Changing a nanobody against a trigger factor domain protein

The target is a trigger factor C-terminal domain-containing protein from Candidatus Roizmanbacteria.

Target sequence: MTDQNLAANNIADEKLLEEFVDRLIKEKNSPYVKDENRNEVKKMLLDDVADAINRKLVAQLTDKQVDELNVLLEKKVADEELNGFFKKNINNLDQIIAQALTDFRAGYLTVSYQPKKDDSDLPPPAPVNK

Starting nanobody, numbered sequentially: QVQLVESGGGLVQPGGSLRLSCAASGFTIGKYEFYWVRQAPGKGPEWLSHMGVLGTRIKYTDSVKGRFTISRDNAKNTLYLQMNSLKPDDTAVYYCVAGGAANLGLKYWGQGTQVTVSS

Structure prediction before any mutation:
Amino acid sequence: MTDQNLAANNIADEKLLEEFVDRLIKEKNSPYVKDENRNEVKKMLLDDVADAINRKLVAQLTDKQVDELNVLLEKKVADEELNGFFKKNINNLDQIIAQALTDFRAGYLTVSYQPKKDDSDLPPPAPVNK
Amino acid sequence: QVQLVESGGGLVQPGGSLRLSCAASGFTIGKYEFYWVRQAPGKGPEWLSHMGVLGTRIKYTDSVKGRFTISRDNAKNTLYLQMNSLKPDDTAVYYCVAGGAANLGLKYWGQGTQVTVSS
Repeated sequence: MTDQNLAANNIADEKLLEEFVDRLIKEKNSPYVKDENRNEVKKMLLDDVADAINRKLVAQLTDKQVDELNVLLEKKVADEELNGFFKKNINNLDQIIAQALTDFRAGYLTVSYQPKKDDSDLPPPAPVNK
Repeated sequence: QVQLVESGGGLVQPGGSLRLSCAASGFTIGKYEFYWVRQAPGKGPEWLSHMGVLGTRIKYTDSVKGRFTISRDNAKNTLYLQMNSLKPDDTAVYYCVAGGAANLGLKYWGQGTQVTVSS
């Protein structure tokens, strides 16, 4: 788990997120997740969850508040100051985080394994998971 | 109206460098995640780099790690891809992609810019 300015990690309990991800892996029961790669999959999912929470938090901000956030990020302020910024500027912060986790779970559990299309001249869609 | 416009592509010799730009209009780049994607003729798309919405969670695919650097300039509302030590295999159309905004995760694509690495 990275310790750099990950507001999701400081706002949401890291142990809670690990339990959330462990439950997702069990619920999905993907044939691609094996004992040998489970820790790597968990690390990837924790990173993706942090990104999903951050997306939801930033989506609550006005453009002016995003400008303020960018100043804090450029100064590389401590995680506590970033958490304080989100708590100050987002009403119902806990509900927003819970919604991000709910949306992440829904997306992760419903990702279908489908045949690839390889005939498009168009740019590909954005990846669901990296 | 949201628009992403790539620029900075061109012809370069192996070992050379290029910096691609992706200028955003109609939205603030600090609200979105960004990707660089390339597609070579006859090949599937390759997702090269990802920048999280805070600009601090950055990932690269192995083929470009150490050679390519994603960055952004919030004041200019522009995303960059610095490409060093270019190889002929880097020849492709390069796209910037914005995603992850709000509930829908809307995805916007630039028109692409051609990079050709040849002697």

All structures and outcomes here are a structural model's predictions, plausible but untested by experiment.

What does histidine in place of Tyr32, in the nanobody's CDR1, do?

Result: The calculation is indifferent, and the parent sequence stays. Neither ring makes lasting contact with the target.

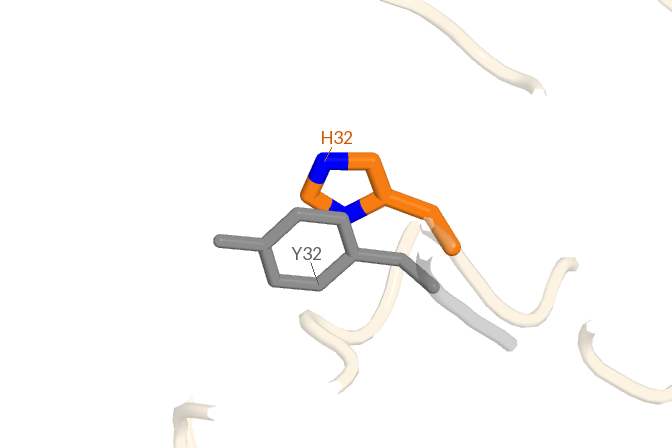
Histidine in place of Tyr32, with no target residue near enough to draw; close-ups show old side chains gray, new ones orange and target residues blue. Throughout, dashed lines are the polar contacts of just the one model drawn; the text counts only contacts that most of the models share.

What about arginine in place of Gly30 and lysine in place of Tyr35 (CDR1), with arginine in place of Lys107 (CDR3)?

Result: The calculation disfavors this mutant, which has no reliable placement on the target. Only Gly30 made contact, grazing the target's Val58 and Val66, so the contacts leave the cause unclear.

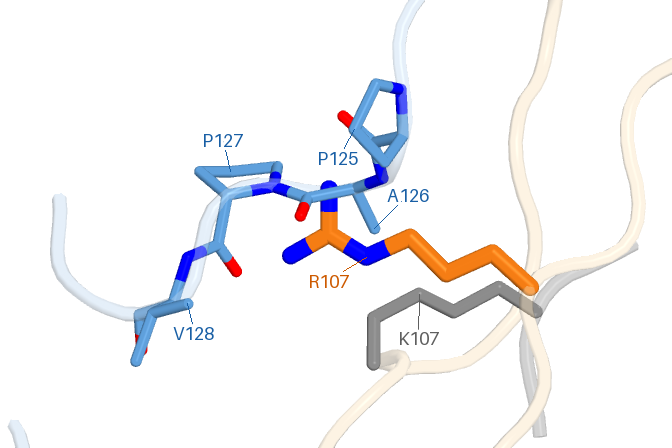
Arginine in place of Lys107, overlaid on the parent pose near target Pro125 to Val128.

How does a mutant fare with leucine in place of Lys31 (CDR1), tyrosine in place of Arg57 (CDR2) and alanine in place of Asn103 (CDR3)?

Result: It is strongly disfavored, and its docking is uncertain. Lys31 formed a salt bridge with the target's Asp63, and Arg57 with Asp47 and Asp51. Uncharged replacements cannot do this, a likely cost; Asn103 had no steady partner.

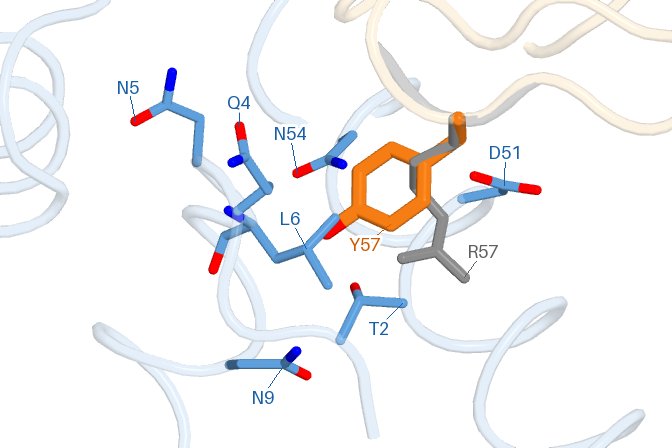
Tyrosine in place of Arg57, overlaid on the parent pose near target Asp51 and Asn54.

What follows from alanine in place of Gly99, in CDR3?

Result: The calculation favors it, and it becomes the parent sequence. Neither residue holds a target contact; the added methyl group may restrict the loop's flexibility.

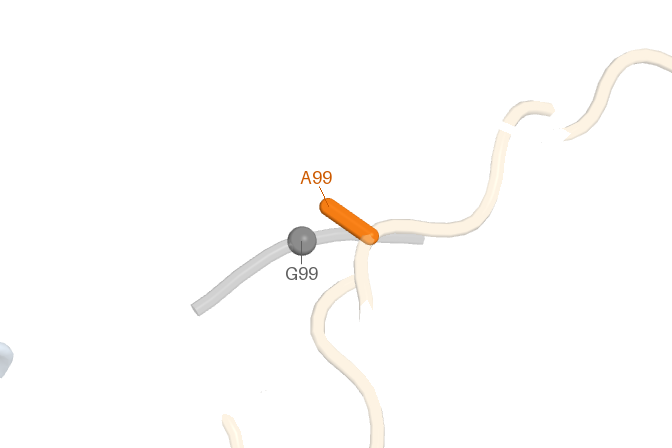
Alanine in place of Gly99, with no target residue near enough to draw.

What happens with asparagine in place of Gly52 and lysine in place of Ile58, both in CDR2?

Result: This mutant is strongly favored, and both changes are carried forward. Gly52 only brushed the target's Asp51, whereas asparagine's amide hydrogen-bonds to it. The binder shifts, and its Arg57 leaves target Ala50. Position 58 stays out of contact, so the new bond is the likelier explanation, though the changes are not tested separately.

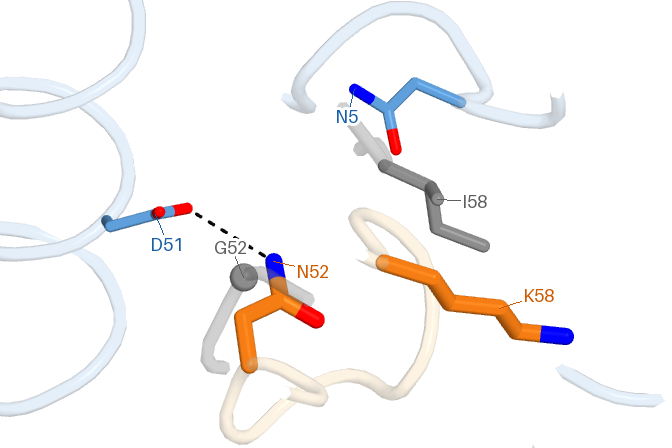
Asparagine in place of Gly52 and lysine in place of Ile58, with target Asn5 and Asp51.

Does isoleucine in place of Leu106, in CDR3, matter?

Result: It is disfavored by the calculation. Neither side chain engages the target, but the pose moves and binder Ala101 loses target Arg55. Branching nearer the backbone may reshape the loop.

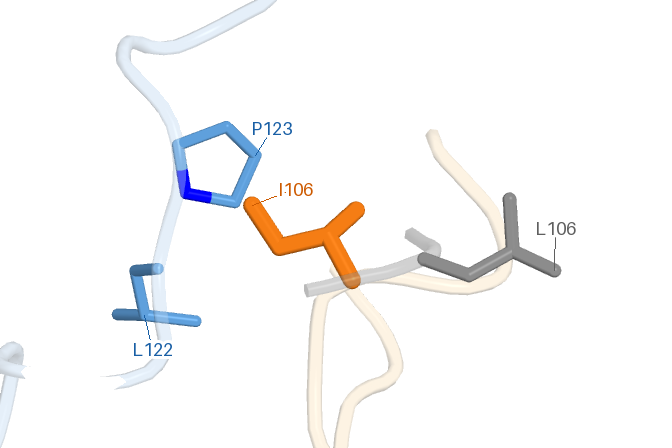
Isoleucine in place of Leu106, near target Leu122 and Pro123.

What about isoleucine in place of Asn52 (CDR2) and proline in place of Leu104 (CDR3)?

Result: The calculation strongly disfavors the pair. Isoleucine rests against the target's Asp51 but cannot hydrogen-bond to it, and proline gives up leucine's contact with target Arg55. Either loss could outweigh the new framework contacts with target Pro123 and Pro125 in the shifted pose.

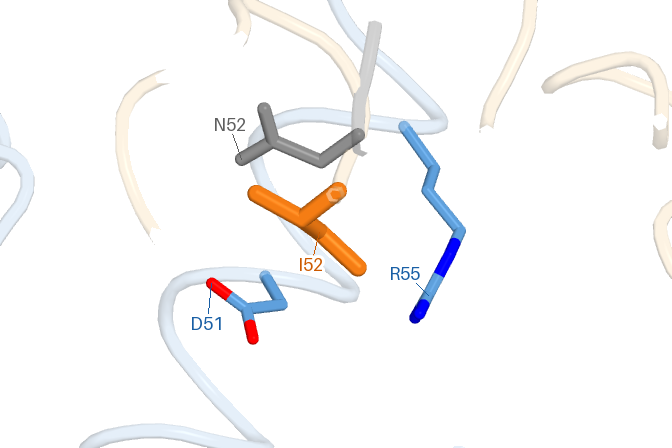
Isoleucine in place of Asn52, with target Asp51 and Arg55.

How does CDR2 respond to tyrosine in place of Arg57 and arginine in place of Lys59?

Result: The mutant is strongly disfavored and finds no dependable pose. In this parent, Arg57 pairs with the target's Asp48 and Asp51, while Lys59 only skims Asp48 and Asp121. Both mutants carrying Tyr57 fare badly, suggesting that this acidic patch prefers a positive partner at 57.

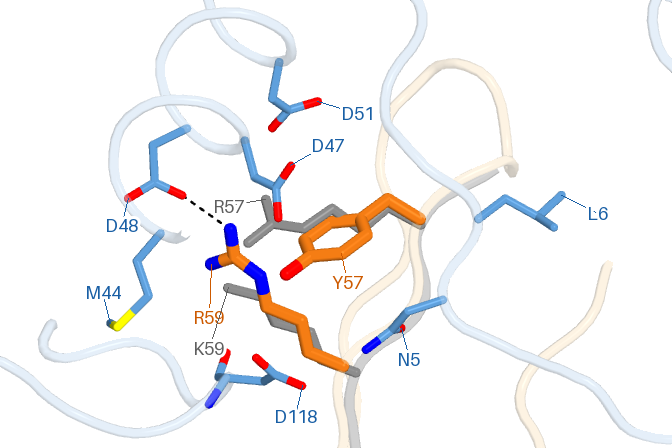
Tyrosine in place of Arg57 and arginine in place of Lys59, near target Asp47, Asp48 and Asp51.

What comes of arginine in place of Lys31 (CDR1), alanine in place of Val53 (CDR2) and isoleucine in place of Ala101 (CDR3)?

Result: The calculation strongly disfavors them and cannot place the binder with confidence. Lys31 lay against the target's Val58 and Val66, Val53 against Asn54, Arg55 and Val58, and Ala101 against Arg55. Resizing all these side chains may spoil a close fit.

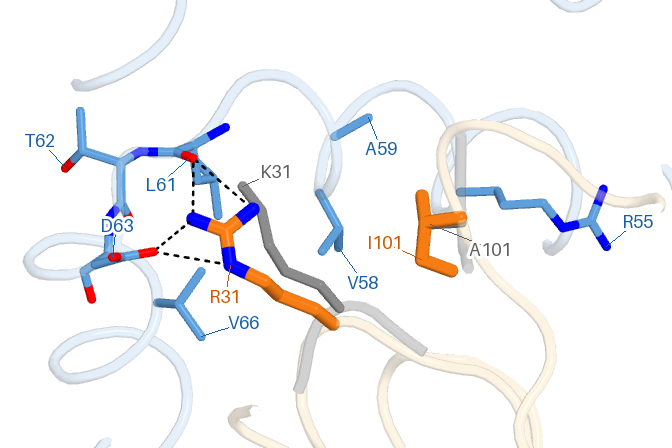
Arginine in place of Lys31 and isoleucine in place of Ala101, near target Arg55, Val58, Asp63 and Val66.

What if CDR3 takes proline in place of Gly100, serine in place of Gly105 and leucine in place of Lys107?

Result: The calculation favors this mutant, which becomes the parent sequence. None of the old residues held a contact. Ser105 now brushes the target's Pro127, and Leu107 its Ala126 and Pro127, while Pro100 stays clear. A stiffer loop or a nonpolar neighbor for this proline-rich stretch might help, but no change can be credited alone.

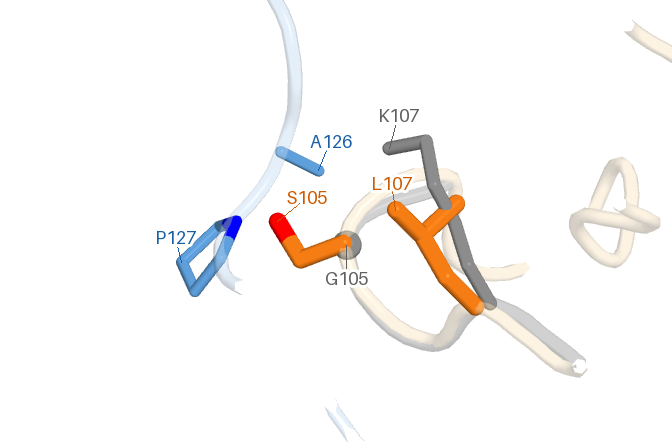
Leucine in place of Lys107 and serine in place of Gly105, with target Ala126 and Pro127.

What is the effect of glutamate in place of Val53, in CDR2?

Result: It is strongly disfavored. Glutamate keeps valine's contacts with the target's Arg55 and Val58 and hydrogen-bonds to the Arg55 backbone, but loses Asn54. As the binder shifts, its Asn52 releases target Asp51 and its Lys31 leaves target Val58. Despite new polar contacts elsewhere, this spot seems to suit a compact nonpolar side chain.

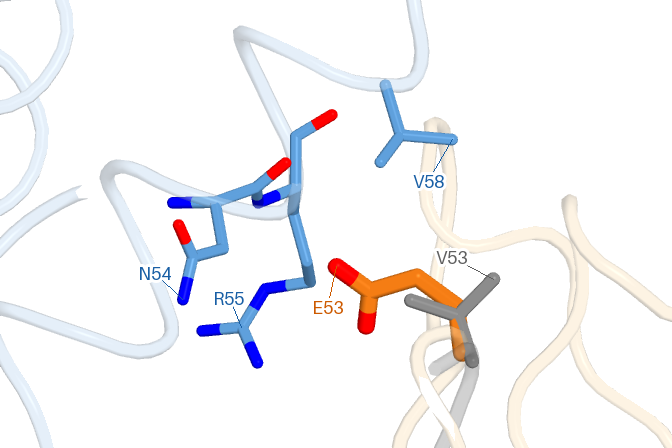
Glutamate in place of Val53, with target Asn54, Arg55 and Val58.

What about lysine in place of Leu54 (CDR2) and methionine in place of Leu107 (CDR3)?

Result: The pair is strongly disfavored by the calculation, with no trustworthy pose. Leu54 nestled against the target's Asn54 and Leu73, whereas Leu107 made only glancing contact. Putting a charge beside Leu73 is the more probable problem.

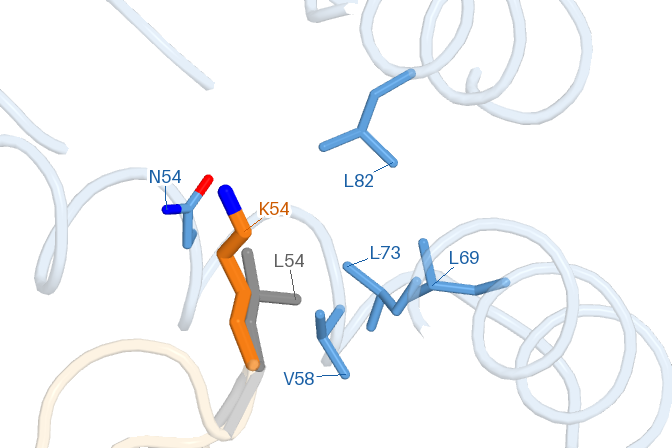
Lysine in place of Leu54, overlaid on the parent pose near target Asn54, Leu69 and Leu73.

What do glutamate in place of Gly30 and serine in place of Lys31 (CDR1) do alongside histidine in place of Leu106 (CDR3)?

Result: The calculation strongly disfavors this combination. The pose shifts and Glu30 reaches the target's Asn70, but Ser31 only grazes Val58 and Val66 and lacks lysine's hydrogen bond to the Leu61 backbone. Serine is probably too short. Position 106 remains out of contact.

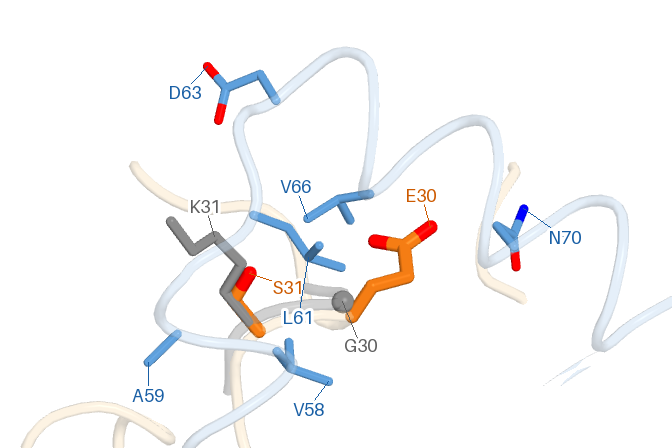
Serine in place of Lys31 and glutamate in place of Gly30, near target Val58, Leu61, Val66 and Asn70.

How about serine in place of His50 (CDR2) and arginine in place of Ala102 (CDR3)?

Result: This mutant is strongly disfavored. It docks differently, with Ser50 hydrogen-bonding to the target's Asp51 and Arg102 meeting Glu14 and Leu46. His50 had no steady partner, and Ala102 lightly touched target Ala59, where a bulky arginine may not fit.

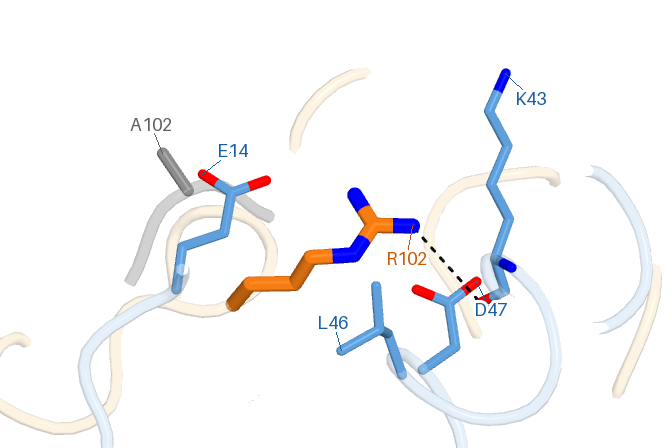
Arginine in place of Ala102, with the parent overlaid on the new pose near target Glu14, Lys43, Leu46 and Asp47.

What happens with leucine in place of Lys31 (CDR1), arginine in place of Lys59 (CDR2) and valine in place of Ser105 (CDR3)?

Result: The calculation disfavors the mutant. In a shifted pose, Leu31 still covers the target's Val58 and Val66 but loses the bond to Leu61. Arg59 keeps the salt bridge to target Asp48 but leaves Asp121, and Val105 drops the faint touch on Pro127. Any of these losses may contribute.

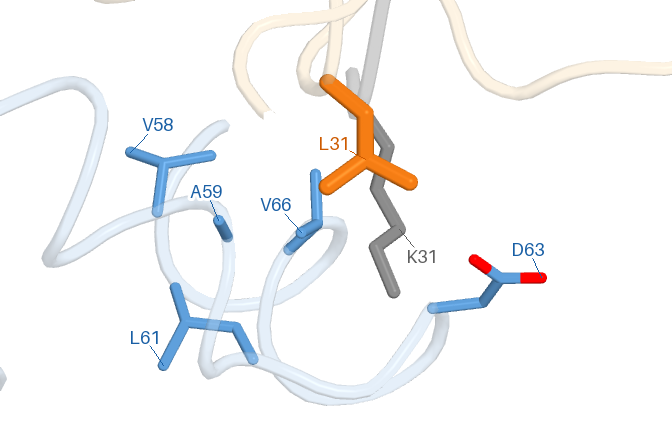
Leucine in place of Lys31, near target Val58, Leu61 and Val66.

What does glutamate in place of Lys59, in CDR2, do?

Result: The calculation has no preference, so the parent sequence stays. The salt bridge to the target's Asp48 disappears and contact with Asp121 fades. That bridge may be dispensable, or offset by new framework contacts of Asn74 with target Glu74 and Trp109 with target Val128.

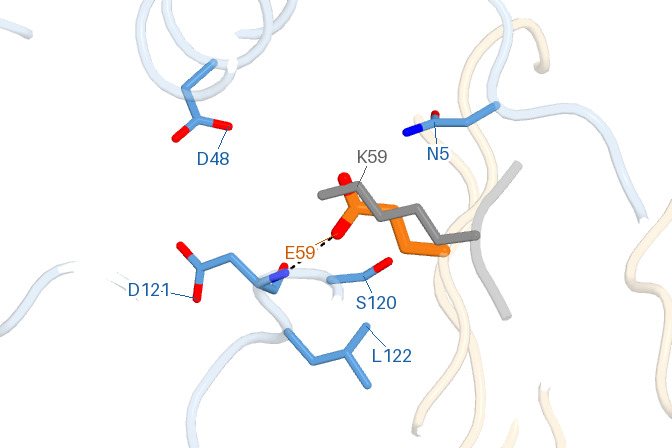
Glutamate in place of Lys59, near target Asp48 and Asp121.

What about glycine in place of Thr28 and asparagine in place of Gly30 (CDR1), with tyrosine in place of Leu104 (CDR3)?

Result: They are strongly disfavored. Gly28 loses threonine's light contact with the target's Asp63 and Val66, Asn30 presses on Val66, and Tyr104 meets Arg55 as leucine did. The pose shifts, but these contacts do not explain so large a drop.

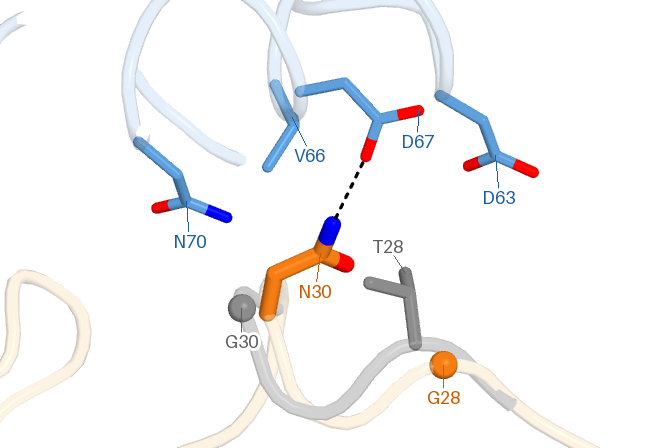
Asparagine in place of Gly30 and glycine in place of Thr28, near target Asp63, Val66 and Asn70.

The best design carries Asn52, Lys58, Ala99, Pro100, Ser105 and Leu107. The calculation strongly favors it over the start and is confident of its interface.

Final sequence: QVQLVESGGGLVQPGGSLRLSCAASGFTIGKYEFYWVRQAPGKGPEWLSHMNVLGTRKKYTDSVKGRFTISRDNAKNTLYLQMNSLKPDDTAVYYCVAAPAANLSLLYWGQGTQVTVSS

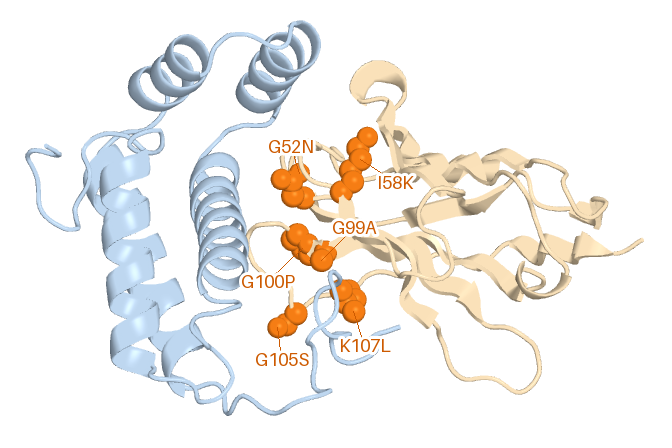
The final complex, with the target pale blue, the binder pale orange and changed side chains as orange spheres.

For this target, the predictions favor a CDR2 matched to a mixed surface. Binder Asn52 donates a hydrogen bond to target Asp51, and Arg57 supplies positive charge to Asp48 and Asp51. Nonpolar Val53 and Leu54 cover target Val58 and Leu73 respectively. In CDR1, Lys31 offers a long chain for target Val58 and Val66 and a polar tip for the Leu61 backbone. Binder Glu33, Ala101 and Leu104 surround target Arg55, and CDR3 appears to benefit from fewer glycines.

The predictions argue against glutamate at binder position 53 and isoleucine at 106. From combined changes only, they also caution against charge at 54, bulk at 30 or 102, and replacing Lys31, Asn52 or Arg57. Positions 32 and 59 appear more tolerant.